Single changes to a minibinder against a Bacillales group-specific protein

The target was a group-specific protein from Bacillales, or possibly one domain of it: MYKQLSSGVKISITRSISTSFELYLASIGWDDNKFSMEEFMKIWQQYFTENAAWFDKVPQDVLLSQEFHEELAQKIDEVIAKILSEKPTKKQIDSIEKMQKKLGTNFTYECKAEAAYVEQQLKEQITKED

The starting design was an 80-residue minibinder: MSEELRALMEELERALEESGLSPEKKRELREIGERLAAEAAREEAQMGPGDPTIRGKVERSPNSPKFLLIILIFIIAISQ

In silico complex, binder last:
């Protein structure tokens, strides 16, 4: 039964989704044209087989149940929707604005996770140019 | 049935064949996969191209029969 899973297992599931989603998006540069939900799922599968504690703690009969698969699908949707809807922080906006003025770039971003990716790319570019 | 769904069903069969699951469980999971593929084919016949952005692609996937088929395949593959 999914509801009998510990909060630690549920948190591990959530973190495996969020971490792998952000890793995948960074790997394709947040490019709409490169995004594939199936490719994301392959990244997530690899991530939890190598890194996530939750897989070993869910009984096999639960893992193979259709109810569990439906709950996973719903959780994936909830986690991804939250990532895509979180607004960038004021600190991120200010930092990116300053770096883009210095570099003459105009990268866009719509959410906190995308802003973090853009900020990292700009910092790397500044470091190489200095 | 689309080429994508046909490829997914081939992946399901491969995952089931490589699994250590009982013949009874393999038959059960195959039946679930076949039902999901049939539902996904019906949805593909009804859907237009949709929003091509990351957000649009994500919104089309969750809880869809195709997405559930993908989850089924991946869980079987790692349950060994």
């Amino acid at each position: 039964m999914y509801k009998q899973l510990s909060s630690g297992v549920k948190i591990s599931i959530t973190r495996s989704i969020s971490t792998s989603f952000e890793l995948y998006l960074a790997s394709i540069g947040w490019d709409d044209n490169k995004f594939s939900m199936e490719e994301f799922m392959k990244i997530w599968q690899q991530y939890f087989t190598e890194n996530a504690a939750w897989f070993d703690k869910v009984p096999q009969d639960v893992l193979l149940s259709q109810e569990f698969h439906e709950e996973l699908a719903q959780k994936i949707d909830e986690v991804i929707a939250k990532i895509l809807s979180e607004k960038p922080t004021k600190k991120q906006i200010d930092s990116i604005e300053k770096m883009q003025k210095k570099l003459g770039t105009n990268f866009t971003y719509e959410c906190k996770a995308e802003a973090a990716y853009v900020e990292q790319q700009l910092k790397e570019q500044i470091t190489k140019e200095d | 049935m689309s080429e994508e769904l046909r490829a997914l069903m081939e992946e399901l069969e491969r995952a089931l064949e490589e699994s250590g699951l009982s013949p009874e469980k393999k038959r059960e999971l195959r039946e679930i996969g076949e039902r999901l593929a049939a539902e996904a084919a019906r949805e593909e016949a009804q859907m237009g191209p949709g929003d091509p952005t990351i957000r649009g692609k994500v919104e089309r996937s969750p809880n869809s029969p195709k997405f559930l088929l993908i989850i089924l395949i991946f869980i079987i593959a790692i349950s060994q």

All the structures and shifts in binding described here came from computation, and none was measured.

The site was mostly helical. Binder helix 4 laid a run of hydrophobic side chains, from F67 to I78, across a target surface that included M37, M41, Q45, F48, L63, H69, A73 and I76. Binder helix 3 covered an adjoining patch formed by target loop residues W30, D32 and F35, with L25, I80 and L84 from the neighbouring helices. Each candidate made one change to the working design, the best sequence up to that point.

1. The first candidate carried I75D in binder helix 4, where the isoleucine had rested against target L63. It was expected to be a much weaker binder than the starting design and was dropped. The complex could not be modelled with confidence, so there were no new contacts to interpret. The likely problem was a charge placed against a leucine, where a carboxylate would have to shed water with little compensation.

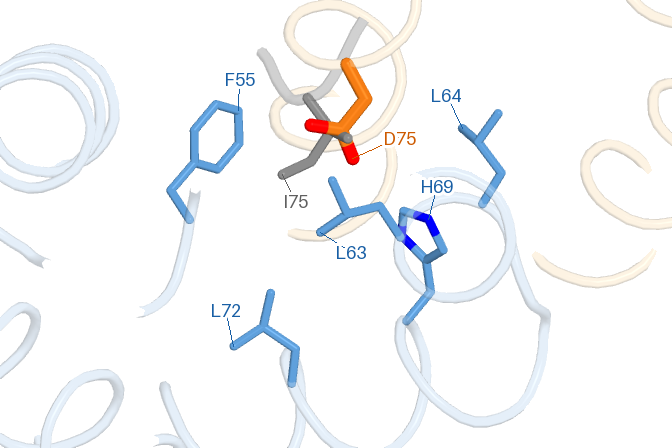
Binder change I75D near target F55, L63, L64, H69 and L72, with the old side chain in gray, the new one in orange and target residues in blue. Each close-up shows one of several predicted models, with close polar atoms joined by dashes; the discussion ignores those that don't recur across predictions.

2. F67W enlarged a helix 4 ring that had sat among target M37, M41, A73 and I76. The change was expected to reduce affinity, and phenylalanine stayed. Tryptophan still reached M37, M41 and I76 but lost A73, while binder V58 picked up target L84. Since both side chains are aromatic, the trouble was probably shape, with the larger indole fitting this hollow less well.

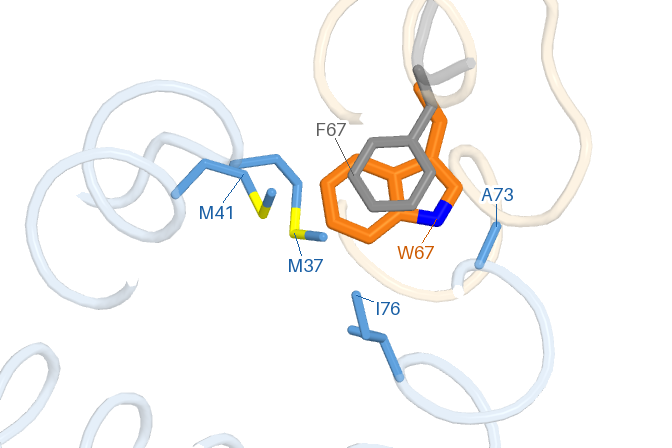
Binder change F67W among target M37, M41, A73 and I76.

3. Next door, L68N put a polar amide in place of a leucine that had leaned on target E70. A weaker binder was predicted, and the change was left behind. The asparagine only grazed target H69 and A73, although binder I75 gained H69 and binder V58 gained target L84. Leucine can cover the aliphatic part of a glutamate, and losing that nonpolar cover may have been the cost.

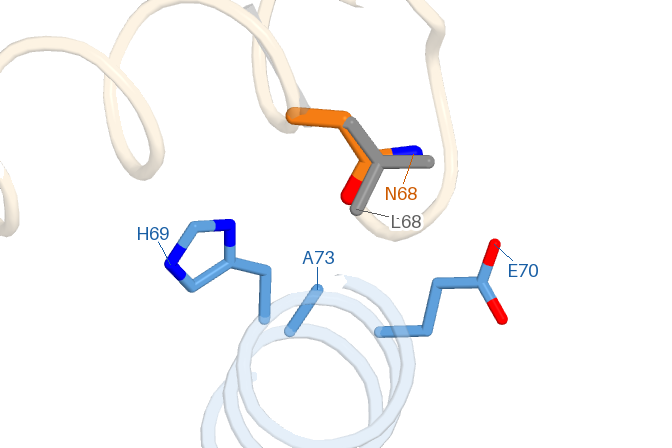
Binder change L68N beside target H69, E70 and A73.

4. A77D added a charge to helix 4 at an alanine that made only glancing contact with target Q45. Affinity was expected to fall, so alanine was kept. The aspartate was just as marginal against Q45, and contacts gained elsewhere, including binder I75 with target L64 and H69, did not explain the result. Aspartate's low helix propensity was one possible cause.

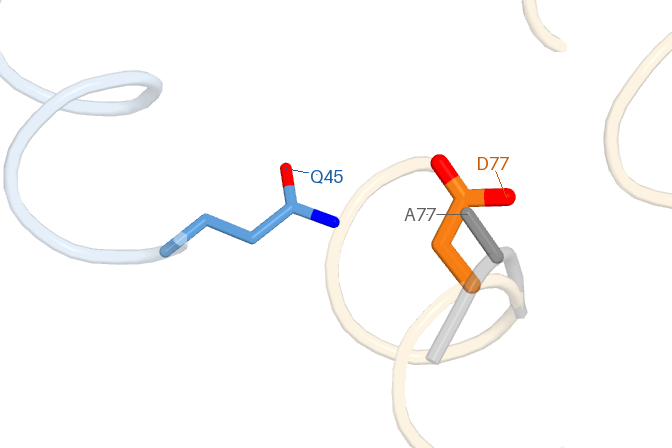
Binder change A77D next to target Q45.

5. In helix 3, K57L replaced a lysine that had hydrogen-bonded to the backbone of target D32 and F35 and lain against F35. Predicted affinity was essentially unchanged, and the working design kept its lysine. Leucine gave up the hydrogen bonds but touched target F35 and M37. Binder I54, S61 and F67 lost their contacts with target W30, M37 and M41, respectively. The new hydrophobic packing may have roughly balanced these losses.

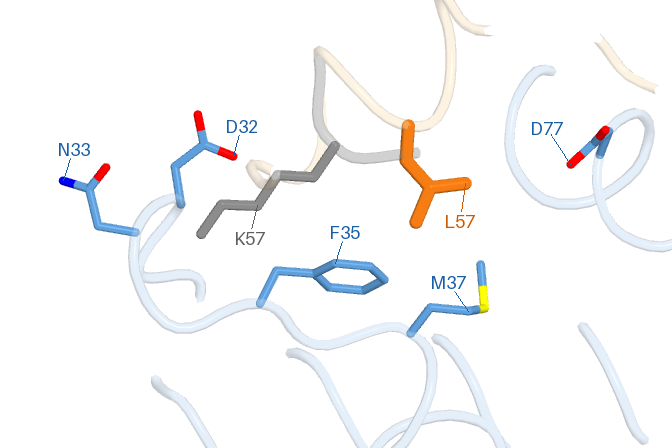
Binder change K57L with target D32, N33, F35, M37 and D77.

6. N63F placed a ring in the binder loop before helix 4, where asparagine had only brushed target E70, A73 and Q74. This candidate was expected to be a weaker binder and was set aside. The phenylalanine did settle against target Q74 and D77, so the contacts alone gave no clear reason. Both partners are polar, however, and covering them with a ring may have cost more in hydration than it returned in packing.

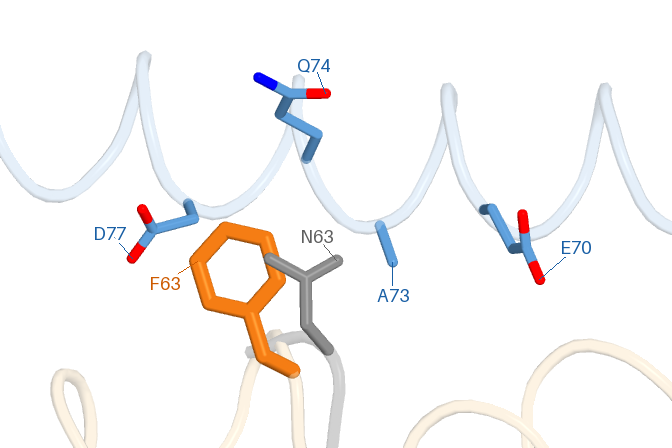
Binder change N63F near target E70, A73, Q74 and D77.

7. F67A cut back to a methyl group the helix 4 side chain that had spanned target M37, M41, A73 and I76. It was expected to reduce affinity sharply and was not adopted. Alanine kept only a faint contact with M41. The effects spread, with binder F74 losing target M41 and binder L21 losing target L64, despite some gains elsewhere. Together with the tryptophan result, this suggested a hollow that needed filling and suited a side chain about the size of phenylalanine.

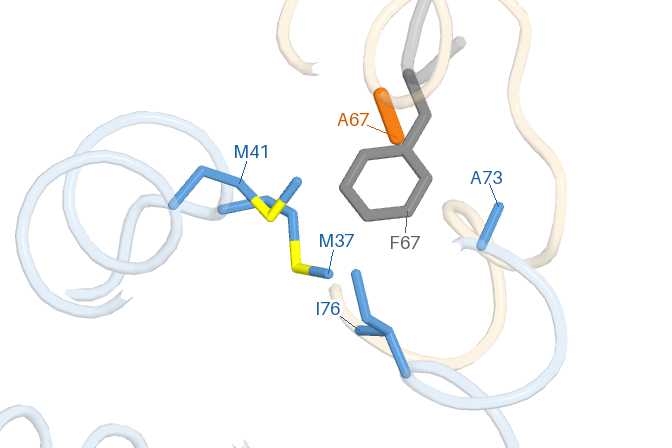
Binder change F67A among target M37, M41, A73 and I76.

8. I70P introduced proline into helix 4, at a position that had contacted target E38 and M41. The prediction was for a weaker binder, so isoleucine remained. Proline made only a slight approach to target Q45. Binder F67 lost target A73 and I76, and binder L68 lost target E70, while new contacts appeared away from helix 4. Proline lacks the amide hydrogen that a helix uses for bonding, so it probably disturbed its neighbours as well as removing the isoleucine's own packing.

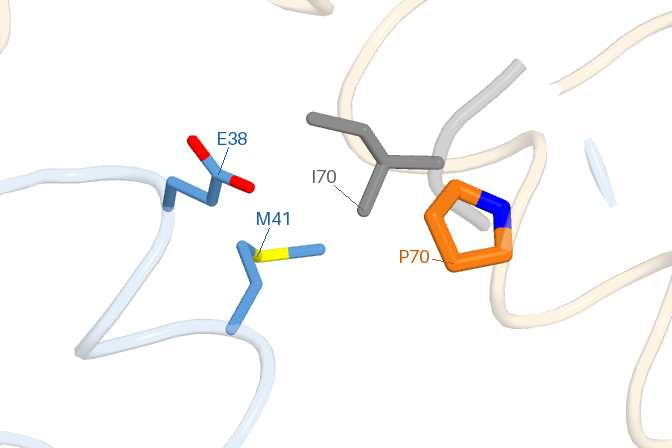
Binder change I70P beside target E38 and M41.

9. Back in helix 3, R55V removed an arginine that had donated a hydrogen bond to the backbone of target L84. This was expected to reduce affinity, and the starting sequence remained the working design. Valine made nonpolar contact with L84, as did binder I54 and V58, but binder L68 and L72 lost target E70 and H69, respectively. The extra packing apparently did not make up for the hydrogen bond and the altered seating of helix 4.

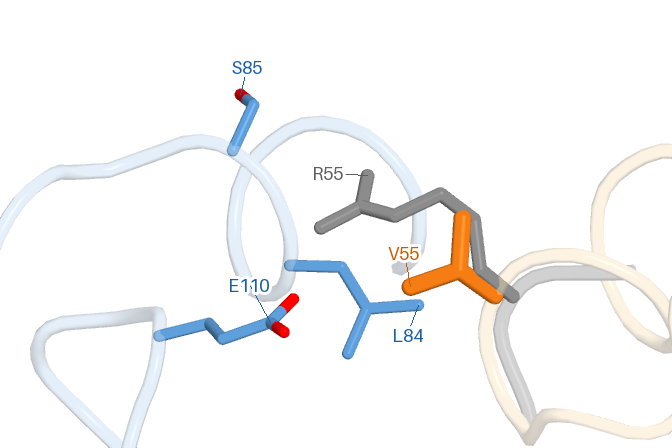
Binder change R55V with target L84, S85 and E110.

10. F74I exchanged an aromatic ring in helix 4 for a branched aliphatic side chain. The ring had lain across target M41, K42 and Q45. The candidate was expected to be a stronger binder and became the working design. Isoleucine kept M41 and Q45, left K42 and reached target F48, while binder V58 gained target L84. That last contact had also appeared in several candidates predicted to be weaker, so a better local fit at position 74 was the more plausible explanation.

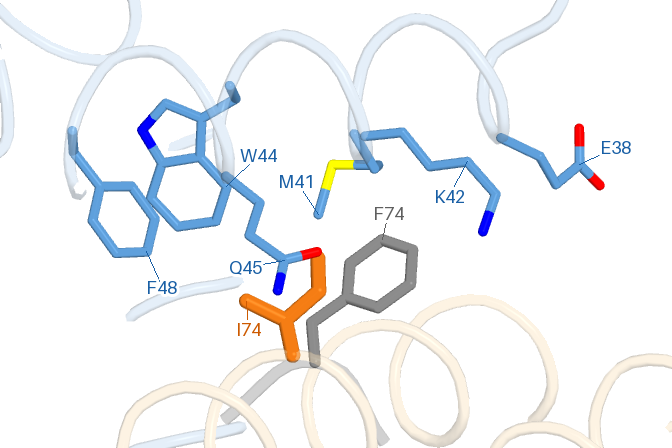
Binder change F74I with target E38, M41, K42, W44, Q45 and F48.

11. I74K then put a charge where the new isoleucine met target M41, Q45 and F48. A large drop in affinity was predicted relative to the working design, which kept I74. Lysine held on to Q45 alone, and binder V58 and I70 lost target L84 and E38, respectively. It probably suffered both from losing the hydrophobic partners and from bringing an ammonium group to a largely nonpolar surface.

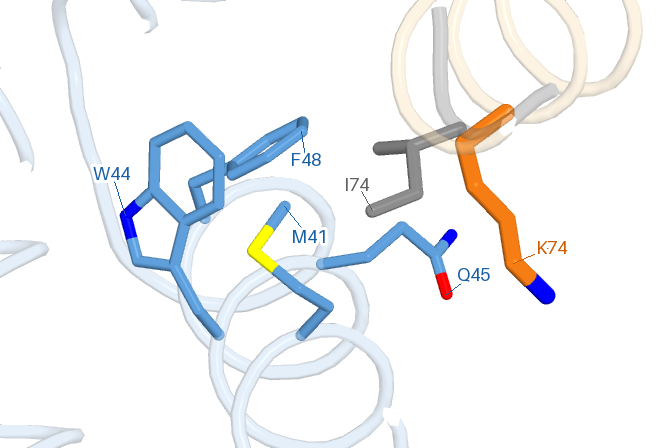
Binder change I74K near target M41, W44, Q45 and F48.

12. I74T replaced the same isoleucine, set against target M41, Q45 and F48, with a smaller side chain bearing a hydroxyl. It was expected to give a weaker binder and was discarded. Like lysine, threonine retained only Q45, though its predicted penalty was milder. Because threonine shares isoleucine's beta branch, branching alone seemed insufficient, and the position probably needed enough nonpolar bulk to reach M41.

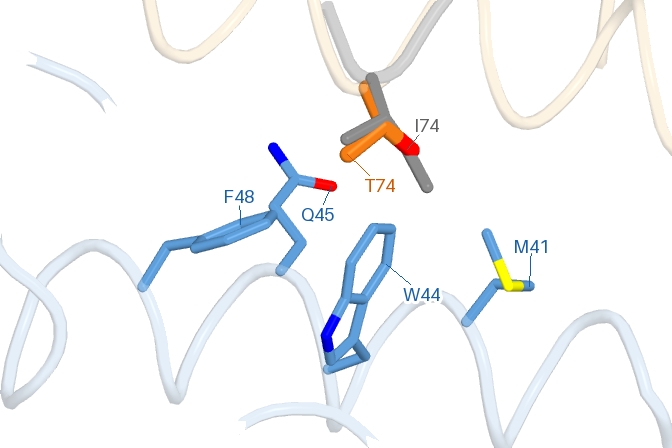
Binder change I74T near target M41, W44, Q45 and F48.

13. I75V trimmed one carbon from the helix 4 isoleucine that touched target L63. The candidate was expected to bind about as well as the working design and was not carried forward. Valine kept L63 and also contacted target H69. In contrast to aspartate, it preserved the nonpolar character of the position, which was probably why it was tolerated.

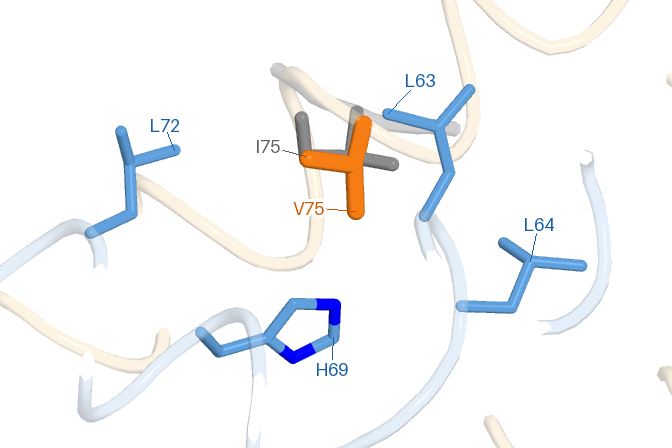
Binder change I75V with target L63, L64, H69 and L72.

14. I75F went the other way in size, placing a ring where isoleucine had met target L63. The change was expected to enhance affinity, and it joined F74I in the working design. Phenylalanine kept L63 and extended to target F48, W54, F68, H69 and L72, while binder I74 gave up F48. The ring appeared to fill an aromatic-rich pocket that isoleucine and valine had been too short to occupy. Such a pocket would also account for the poor showing of aspartate.

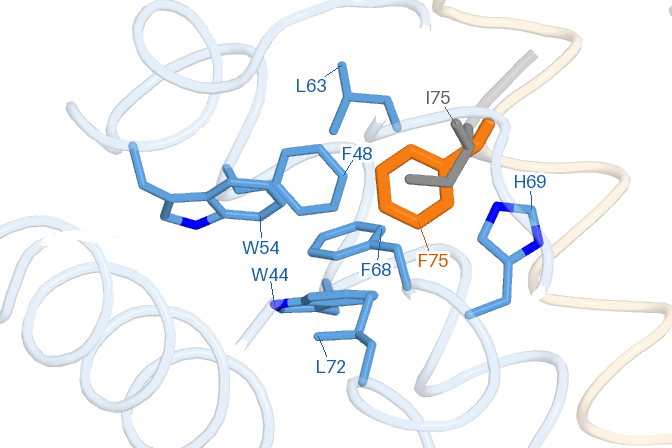
Binder change I75F among target W44, F48, W54, L63, F68, H69 and L72.

15. P62A altered the binder loop between helices 3 and 4, where proline had rested on target D77. A stronger binder was predicted, and the working design took on the alanine alongside I74 and F75. Alanine touched the same D77, while binder R55 lost a salt bridge to target E110 and binder V58 lost target L84. The contacts therefore did not explain the gain. Releasing proline's backbone constraint may have let the two helices settle more comfortably.

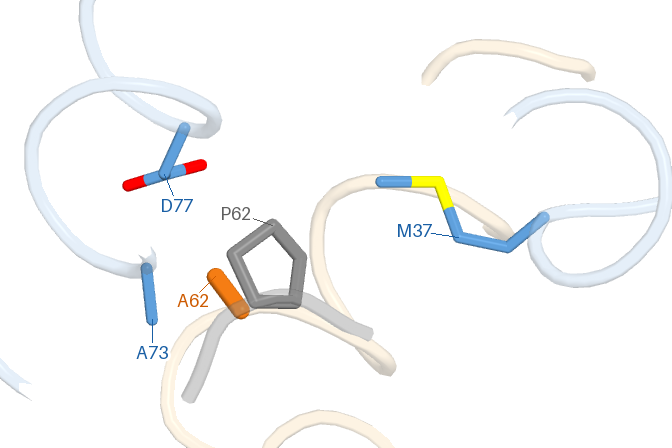
Binder change P62A near target M37, A73 and D77.

16. R55P put proline into helix 3, replacing the arginine that by now both lay against target L84 and hydrogen-bonded to its backbone. It was expected to reduce affinity, so arginine stayed. Proline had no consistent partner on the target, and binder T53 and I54 lost target D32 and L25, respectively. New hydrogen bonds from binder S61 and the A62 backbone to target D77 apparently did not compensate. As with valine, the missing bond to L84 was a likely cause, perhaps compounded here by strain in the helix.

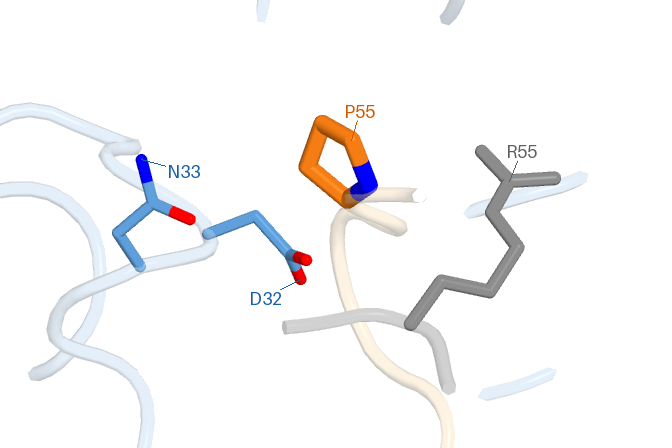
Binder change R55P with target D32 and N33, the old binder superimposed on the new pose.

17. E4Q neutralized a glutamate in binder helix 1 that had sat close to the like charge of target E38. Affinity was expected to stay about level, and the change was not kept. Glutamine formed no persistent contact with the target. Any repulsion it relieved was probably small, as is common when water screens surface charges.

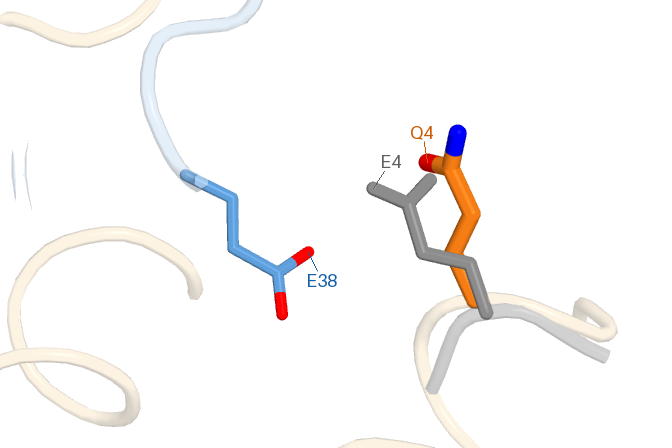
Binder change E4Q near target E38.

The best design combined F74I, I75F and P62A, and was expected to be a much stronger binder than the starting design, with a confidently modelled interface. Its sequence was: MSEELRALMEELERALEESGLSPEKKRELREIGERLAAEAAREEAQMGPGDPTIRGKVERSANSPKFLLIILIIFIAISQ

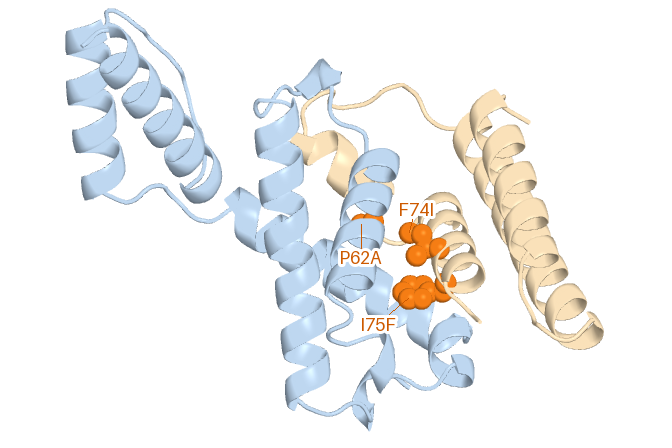
The whole final complex, with the target in pale blue, the binder in pale orange and the side chains changed by P62A, F74I and I75F as orange spheres.

The predictions favored a hydrophobic face on binder helix 4, with each side chain matched in size to its part of the target. Phenylalanine suited position 67, among target M37, M41, A73 and I76, better than either alanine or tryptophan. Isoleucine was the best of those tried at 74, against target M41 and Q45, and phenylalanine was the best at 75, where its pocket in the final model was lined by target W44, F48, W54, L63, F68 and L72. Binder L68 and I70 supported this face, as did I71, L72 and I78, which were never varied.

On binder helix 3, the untested I54 and V58 covered the patch around target F35. The predictions favored arginine at 55, within hydrogen-bonding reach of the target L84 backbone, and accepted either lysine or leucine at 57. In the following loop they preferred alanine to proline at 62. They disfavored aspartate at 75 or 77, charged or polar side chains at 74, asparagine at 68, proline at helical positions 55 and 70, and a phenyl ring at 63 against the target's polar Q74 and D77.